An antibody Fv against an IS110 family transposase

Our starting design is an antibody Fv that lays its heavy-chain CDR-H3 loop along a strand of an IS110 family transposase from Gammaproteobacteria, with other loops gripping nearby. Every structure and binding effect here comes from computation, and none has been measured.

The target: MSTSSTFFIGLDVHKETTDVAYCVDNSRDEPTYHGTIPTNIRSINKLIKKYKGLATHLCVVYEAGPCGFWLYRHLAKHGIECWAVAPAFIPKAPGDKVKTDRRDAIALARMCK

The starting design: VH: QVQLVQSGAEVKKPGSSVKVSCKASGGTSSPLVFSWVRQAPGQGLEWMGWIAAVHGKTNYAQKFQGRVIITADESSNTAYMELNSLKSEDTAVYYCAKMPPLFRPDDPKSPEGALDIWGQGTMVTVSS VL: DIVLTQTPLSLPVSLGDQASISCRSSQSVVDPYGNSLLHWYLQKPGQSPKLLIYKVSNRASGVPDRFSGSGSGTDFTLKISRVEAEDLGVYFCSQTDGEMRVTFGAGTKLELK

Here is the predicted structure of the unmutated complex.
């Protein structure tokens, strides 16, 4: 039986793929890495539909950039709370691109909480 | 309702260092970006740098690069500014201020980049 | 580096006057979303600065509607339609760039004749 809860979803959006992490407002645990999805409307809708089934409220956070206008507009149009973070505030350490994208998605989820 | 409370006034000798604290209270648990700004007596405002507390990422003004160290303790919502190799020209009031970490791209009323809440200031006097 | 030039540096007024303060940027700074992150602060005597206007024309919470901001490109203006005693102090413009670095103008002291 679910109670009122908020899922904070971090999206590290790139041209072709988006890394996804989430956390719940009543947990002190590290955000959970969901994985990678294709960067398109259909995949975003599928993701949102999945997490709406798990929480009463969703809050999406993503790194601002050229592709961020369509994402924000799409989510806002469908009543999903959505915020952007300026790229300057996101650490960009050298390293494996896959690990960096995963860490960035987790960091974005934490920032919303 | 966030409030920023800074440590007390300090008197320092040239060549020493100072570390000023800034504690955020009364707000949500949202991540904070702490910015540091100083004001010499009778002068204008000088931005020194910021820290994004959740990640510890910093950005320093060129003038202070190499002399300023900004740190944060996320668990206590406290930021610190340390200024090394003090000179008499460093005599100033040092302010911390909050910068919103989140914004909405298409919303003209989203307050990104503004210093919306300021601490009370900490006077640092550097004299022989 | 960006330079913000405020004029005048000192503005003597009588209570009830209209006041106008100019801030000119050495470069047009517009973020990727078309926003000018140009802000105004008031520092009353003996107090910390306080946010007055953000993003050119938006009044901060609690700021009376006698304050208005306008401008675009490199030229920005703060107006006070009817100066009151509580409005006296130093007005600073600022600009925040894409790296979230902040620049202040030199300030304009609004003072009684």
């Amino acid at each position: 039986m679910s109670t009122s809860s908020t899922f904070f979803i971090g999206l590290d959006v790139h041209k072709e793929t988006t890394d996804v992490a989430y956390c719940v407002d009543n947990s002190r645990d590290e955000p959970t890495y969901h994985g990678t999805i294709p960067t398109n409307i259909r995949s975003i809708n599928k993701l949102i539909k999945k997490y709406k089934g798990l929480a009463t409220h969703l809050c999406v956070v993503y790194e601002a950039g050229p592709c961020g206008f369509w994402l924000y507009r799409h989510l806002a149009k469908h009543g999903i709370e959505c915020w952007a973070v300026a790229p300057a505030f996101i650490p960009k350490a050298p390293g494996d691109k896959v690990k960096t994208d995963r860490r960035d998605a987790i960091a974005l989820a934490r920032m919303c909480k | 309702q966030v409030q920023l409370v800074q440590s007390g006034a300090e008197v320092k000798k040239p060549g020493s260092s100072v570390k000023v604290s800034c504690k955020a209270s009364g707000g949500t648990s949202s991540p904070l970006v702490f910015s540091w700004v100083r004001q010499a007596p009778g002068q204008g405002l000088e931005w020194m740098g910021w820290i994004a507390a959740v990640h510890g990422k910093t950005n320093y003004a060129q003038k202070f690069q190499g002399r300023v160290i900004i740190t944060a303790d996320e668990s206590s919502n406290t930021a610190y500014m340390e200024l090394n190799s003090l000179k008499s020209e460093d005599t100033a009031v040092y302010y911390c201020a909050k910068m919103p970490p989140l914004f909405r791209p298409d919303d003209p009323k989203s307050p990104e980049g503004a210093l919306d809440i300021w601490g009370q200031g900490t006077m640092v006097t550097v004299s022989s | 580096d960006i330079v913000l030039t405020q004029t005048p540096l000192s503005l003597p007024v009588s209570l009830g006057d209209q006041a106008s303060i100019s801030c000119r940027s050495s470069q047009s700074v517009v973020d990727p979303y078309g926003n000018s992150l140009l802000h105004w602060y008031l520092q009353k005597p003996g107090q910390s600065p306080k946010l007055l206007i953000y993003k050119v024309s938006n009044r901060a919470s609690g700021v009376p509607d006698r304050f208005s901001g306008s401008g675009s490109g490199t030229d920005f203006t703060l107006k006070i339609s009817r100066v009151e005693a509580e409005d006296l102090g130093v007005y600073f413009c600022s600009q925040t760039d894409g790296e979230m670095r902040v620049t202040f103008g030199a300030g304009t002291k609004l003072e009684l004749k």

Antibody residues are marked HC or LC for heavy or light chain, and unmarked residues are the target's. Numbering runs sequentially along each chain.

At the centre, HC Phe103 makes a backbone hydrogen bond with Ala84, while its loop neighbours cover Phe69, Tyr72 and Trp83. HC Val33, HC Trp50 and LC Met100 gather around Phe89. Further out, HC Pro31 and HC His55 reach Met111, and LC Tyr33 hydrogen-bonds to the Gly65 backbone. Each variant is compared with its parent, the best design so far.

1. We begin with HC T28I, at a CDR-H1 threonine that has no lasting contact with the target. The variant is predicted to bind more tightly and becomes the parent. The isoleucine makes no lasting contact either. Elsewhere, HC Pro101 gains Phe89 and HC Asp106 loses its salt bridge to Arg73, but the contacts do not clearly explain the gain.

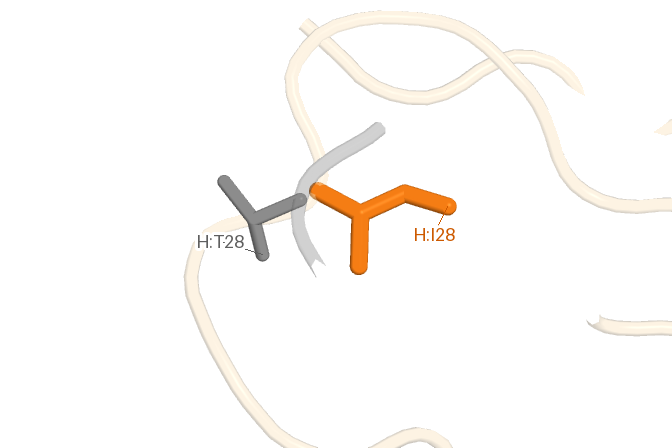
HC T28I, with the old side chain gray and the new one orange; target residues, otherwise blue, are too distant to appear. The close-ups each come from a single predicted structure, whose polar contacts are dashed; the text follows the consensus of the predictions, so the two can differ.

2. Next come HC L102I and HC P105N. The leucine rests on Trp83 and Val85, the proline on Phe69, Tyr72 and Ala84. This pair scores far below the parent. The variant cannot be placed reliably on the target. Losing proline's rigid, nonpolar ring may unsettle the loop, though either mutation could be responsible.

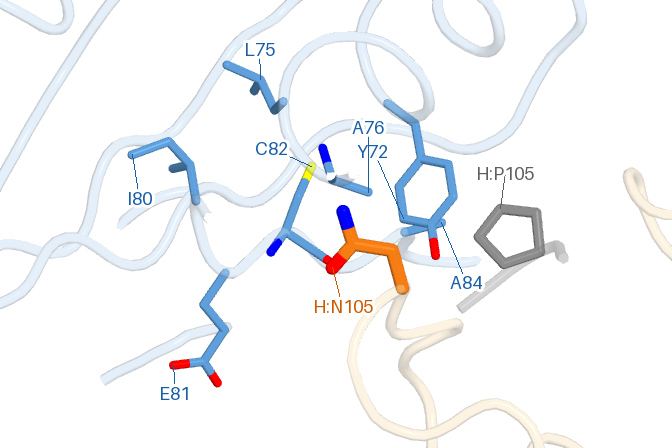
HC P105N, laid onto the parent's pose, near Tyr72, Cys82 and Ala84.

3. HC R104I replaces an arginine lying against Tyr72 and Trp83. The modelled interaction gets much weaker. Isoleucine keeps only Tyr72, and HC Phe103 loses its packing against Ala84 and Val85, although new contacts appear elsewhere and the Arg73 salt bridge returns. Arginine's long, flexible side chain probably spans the aromatic rings in a way isoleucine cannot.

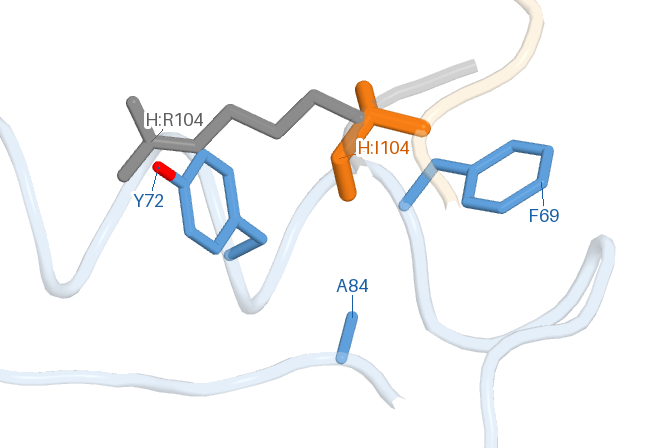
HC R104I beside Phe69, Tyr72 and Ala84, with the parent laid onto the new pose.

4. Now consider HC F103V with HC P105A. The phenylalanine touches Ala64, Ala84 and Val85, and the proline Phe69, Tyr72 and Ala84. The variant comes out far behind in the prediction. Valine retains just the backbone bond to Ala84, while alanine keeps Tyr72 and adds contact and a backbone bond with Cys82. The smaller side chains likely leave this hydrophobic surface underfilled, though their effects cannot be separated.

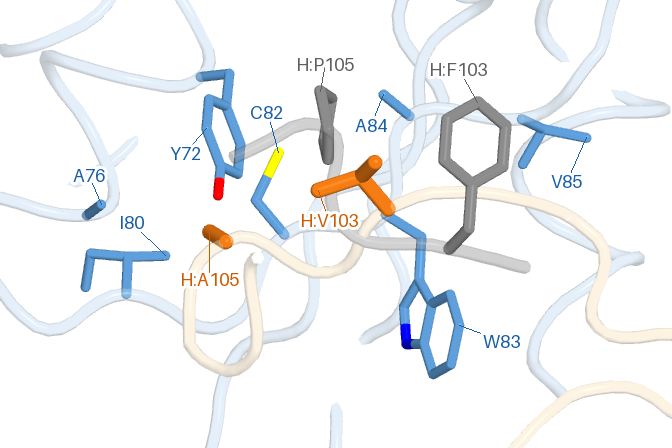
HC F103V and HC P105A with Tyr72, Cys82, Ala84 and Val85.

5. HC V54G removes a side chain that leans on Arg110. The result is predicted to bind more weakly. Glycine hardly reaches Arg110, and HC Met99 and HC Pro101 both lose Phe89. Lost packing and a looser CDR-H2 are plausible causes.

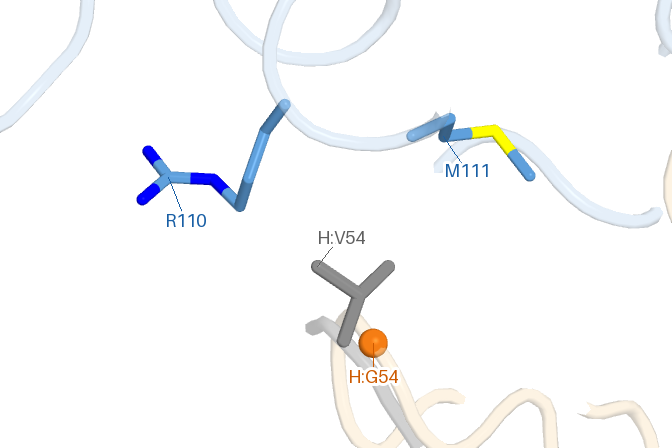
HC V54G near Arg110 and Met111.

6. Here HC D106E accompanies LC E99Q. The aspartate sits against Tyr72 and hydrogen-bonds to it, while the light-chain glutamate only grazes Ala88. The pair underperforms in silico. HC Glu106 trades Tyr72 for Phe69 and a salt bridge to Arg73, and LC Gln99 still only grazes Ala88. Perhaps Tyr72 is worth more than the salt bridge, but the light-chain charge changes too.

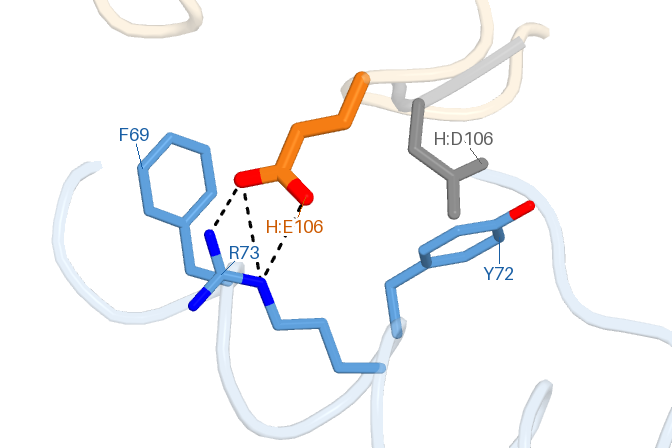
HC D106E with Phe69, Tyr72 and Arg73.

7. LC P32Y enlarges a residue that just brushes Pro66. The prediction is essentially unchanged, and the parent stays. Tyrosine spreads over Ala64, Gly65 and Pro66, so extra contact with this loop apparently brings little net benefit.

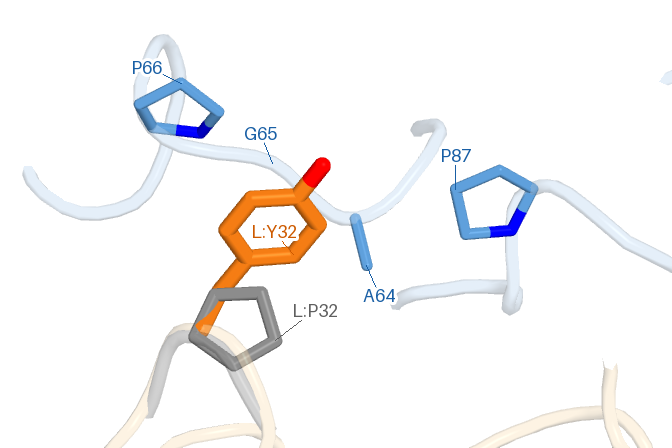
LC P32Y beside Ala64, Gly65 and Pro66.

8. In HC H55Y, the outgoing histidine touches Pro91 and Met111 and hydrogen-bonds to the Phe89 backbone. The variant scores about level with the parent and is not kept. Tyrosine contacts Phe89, Pro91, Ala107 and Met111, bonding to the Ala107 backbone instead. Either polar ring seems to serve here.

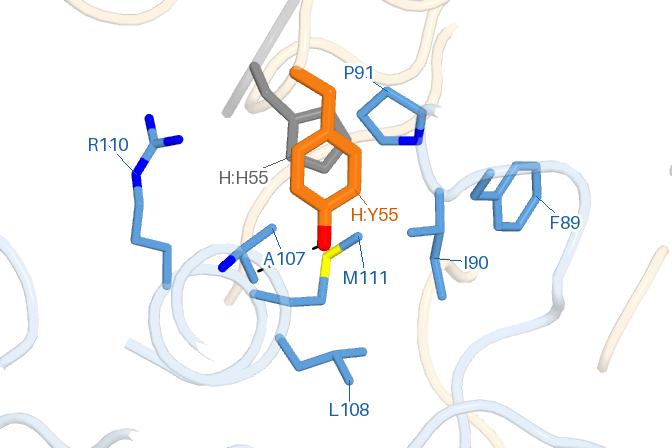
HC H55Y among Phe89, Pro91, Ala107 and Met111.

9. HC F103L comes with LC Y33R. The phenylalanine covers Ala64, Ala84 and Val85; the tyrosine lies against Ala64, Gly65 and Phe69, hydrogen-bonding to Tyr62 and the Gly65 backbone. This variant is predicted to bind far more weakly. Leucine keeps Ala64 and the backbone bond but shifts toward Phe69 and Ala86, while arginine merely skims Phe69. Both aromatic rings may matter, though neither is tested alone.

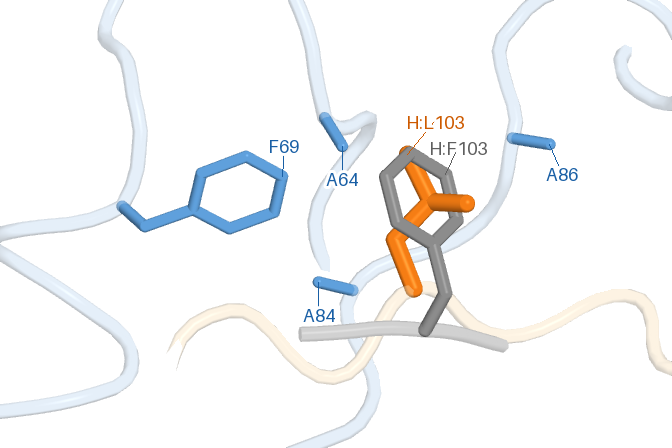
HC F103L with Ala64, Phe69, Ala84 and Ala86, the parent laid onto the new pose.

10. With HC W50A, we trim the tryptophan resting on Ala88 and Phe89. The modelled interaction becomes much weaker. No dependable pose emerges, which suggests that the broad indole ring helps seat the antibody on this short helix.

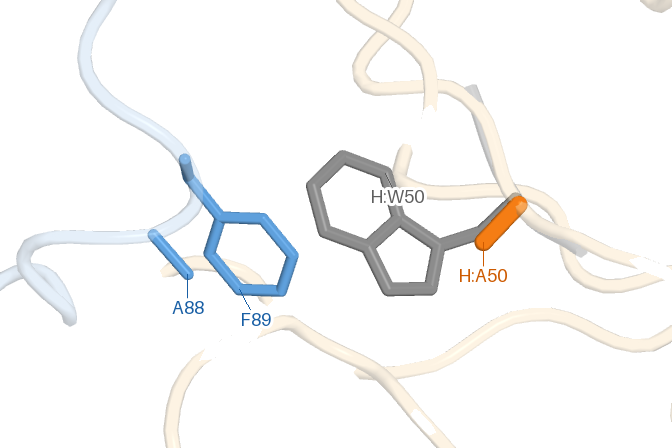
HC W50A, laid onto the parent's pose, beside Ala88 and Phe89.

11. HC P31Y changes a proline touching Met111. The variant comes out behind in the prediction. Tyrosine also touches Met111, so contacts do not explain this; proline may help shape CDR-H1.

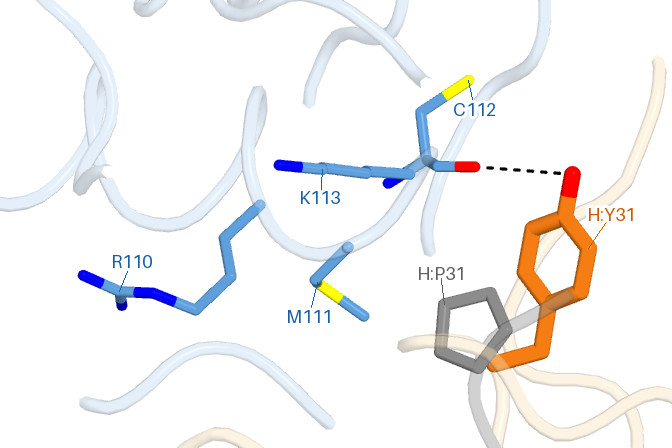
HC P31Y near Arg110, Met111 and Cys112.

12. HC R104Y is paired with LC Y33R, replacing the arginine on Tyr72 and Trp83 and the tyrosine bonded to Tyr62 and Gly65. Together they underperform badly in silico. Without a trustworthy pose, we cannot read the new contacts. Both positions also changed in earlier large losses, so either could contribute.

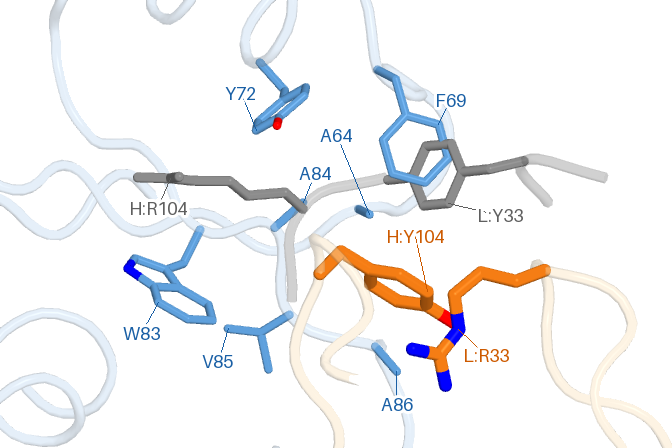
HC R104Y and LC Y33R with Ala64, Phe69, Tyr72 and Trp83.

13. Now take HC A52L with HC P101V. The alanine scarcely reaches Phe89, while the proline contacts Phe89 and Met111. The variant outperforms the parent in silico, and both mutations carry forward. Leucine now covers Phe89 and Met111, valine settles on Val85, and HC Met99 loses Phe89. The pair may cover the hydrophobic surface more fully, though neither earns the credit alone.

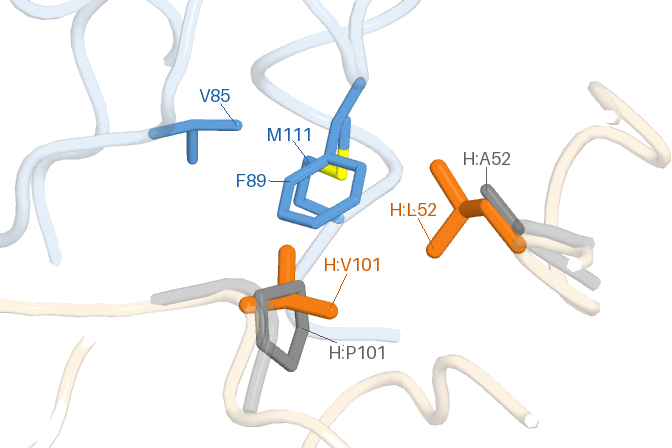
HC A52L and HC P101V with Val85, Phe89 and Met111.

14. HC L52Y and HC L102Y replace the new leucine on Phe89 and Met111 and the leucine on Trp83. The variant scores below its parent. Both tyrosines keep those contacts and hydrogen-bond to the Met111 backbone, and HC Tyr102 adds Val85 and Cys112. However, HC His55 loses Ala107 and HC Pro31 slips from Met111 to Cys112, so the added bulk may displace neighbours.

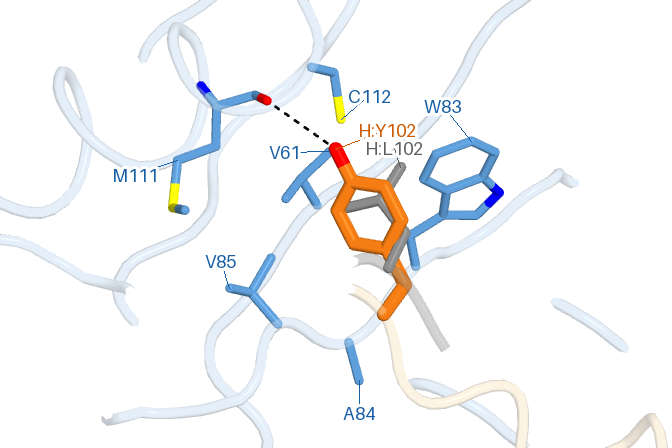
HC L102Y among Trp83, Val85, Met111 and Cys112.

15. HC V101T and HC R104G alter the valine on Val85 and the arginine across Tyr72 and Trp83. The prediction puts this variant far behind. Threonine moves to Phe89, glycine makes only faint contact with Tyr72 and Trp83, and HC His55 loses Ala107 and Met111. Given variant 3, the missing arginine is a likely cause, although threonine may contribute.

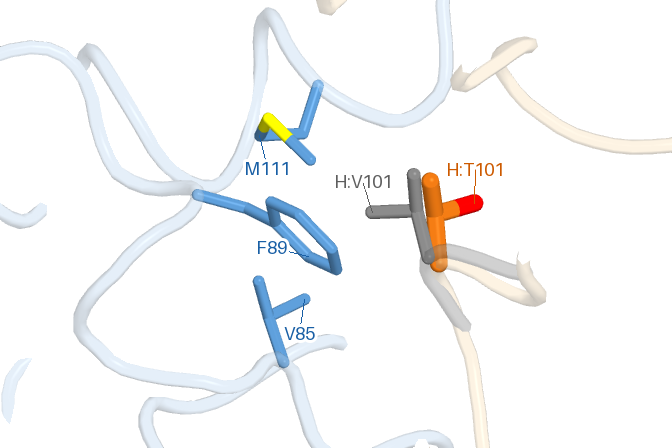
HC V101T near Val85, Phe89 and Met111.

The best design is variant 13, which carries HC T28I, HC A52L and HC P101V. It is predicted to bind far more tightly than the start, with moderate confidence in the modelled interface.

Its sequence: VH: QVQLVQSGAEVKKPGSSVKVSCKASGGISSPLVFSWVRQAPGQGLEWMGWILAVHGKTNYAQKFQGRVIITADESSNTAYMELNSLKSEDTAVYYCAKMPVLFRPDDPKSPEGALDIWGQGTMVTVSS VL: DIVLTQTPLSLPVSLGDQASISCRSSQSVVDPYGNSLLHWYLQKPGQSPKLLIYKVSNRASGVPDRFSGSGSGTDFTLKISRVEAEDLGVYFCSQTDGEMRVTFGAGTKLELK

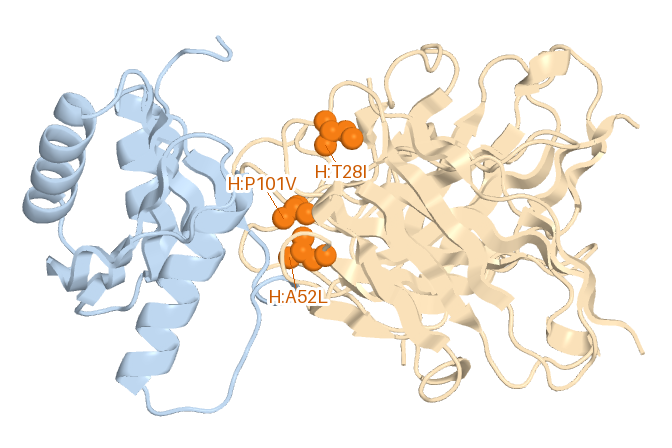
The final complex, with the target pale blue, the antibody pale orange and the mutated side chains as orange spheres.

So what does this target want? The predictions favor a CDR-H3 that pairs with the Ala84 backbone and covers the surrounding hydrophobic surface. That means arginine at HC 104 across Tyr72 and Trp83 and, judging from paired mutations, phenylalanine at HC 103 and proline at HC 105, supported by tyrosine at LC 33. Around Val85, Phe89 and Met111, they favor the large ring of HC Trp50 with medium-sized aliphatic side chains at HC 52 and HC 101. They also prefer HC Ile28, HC Pro31 and HC Val54, while HC 55 and LC 32 tolerate tyrosine. They argue against shrinking the central side chains, crowding Met111 with tyrosines at HC 52 and HC 102 together, or counting on an Arg73 salt bridge to make up for lost packing.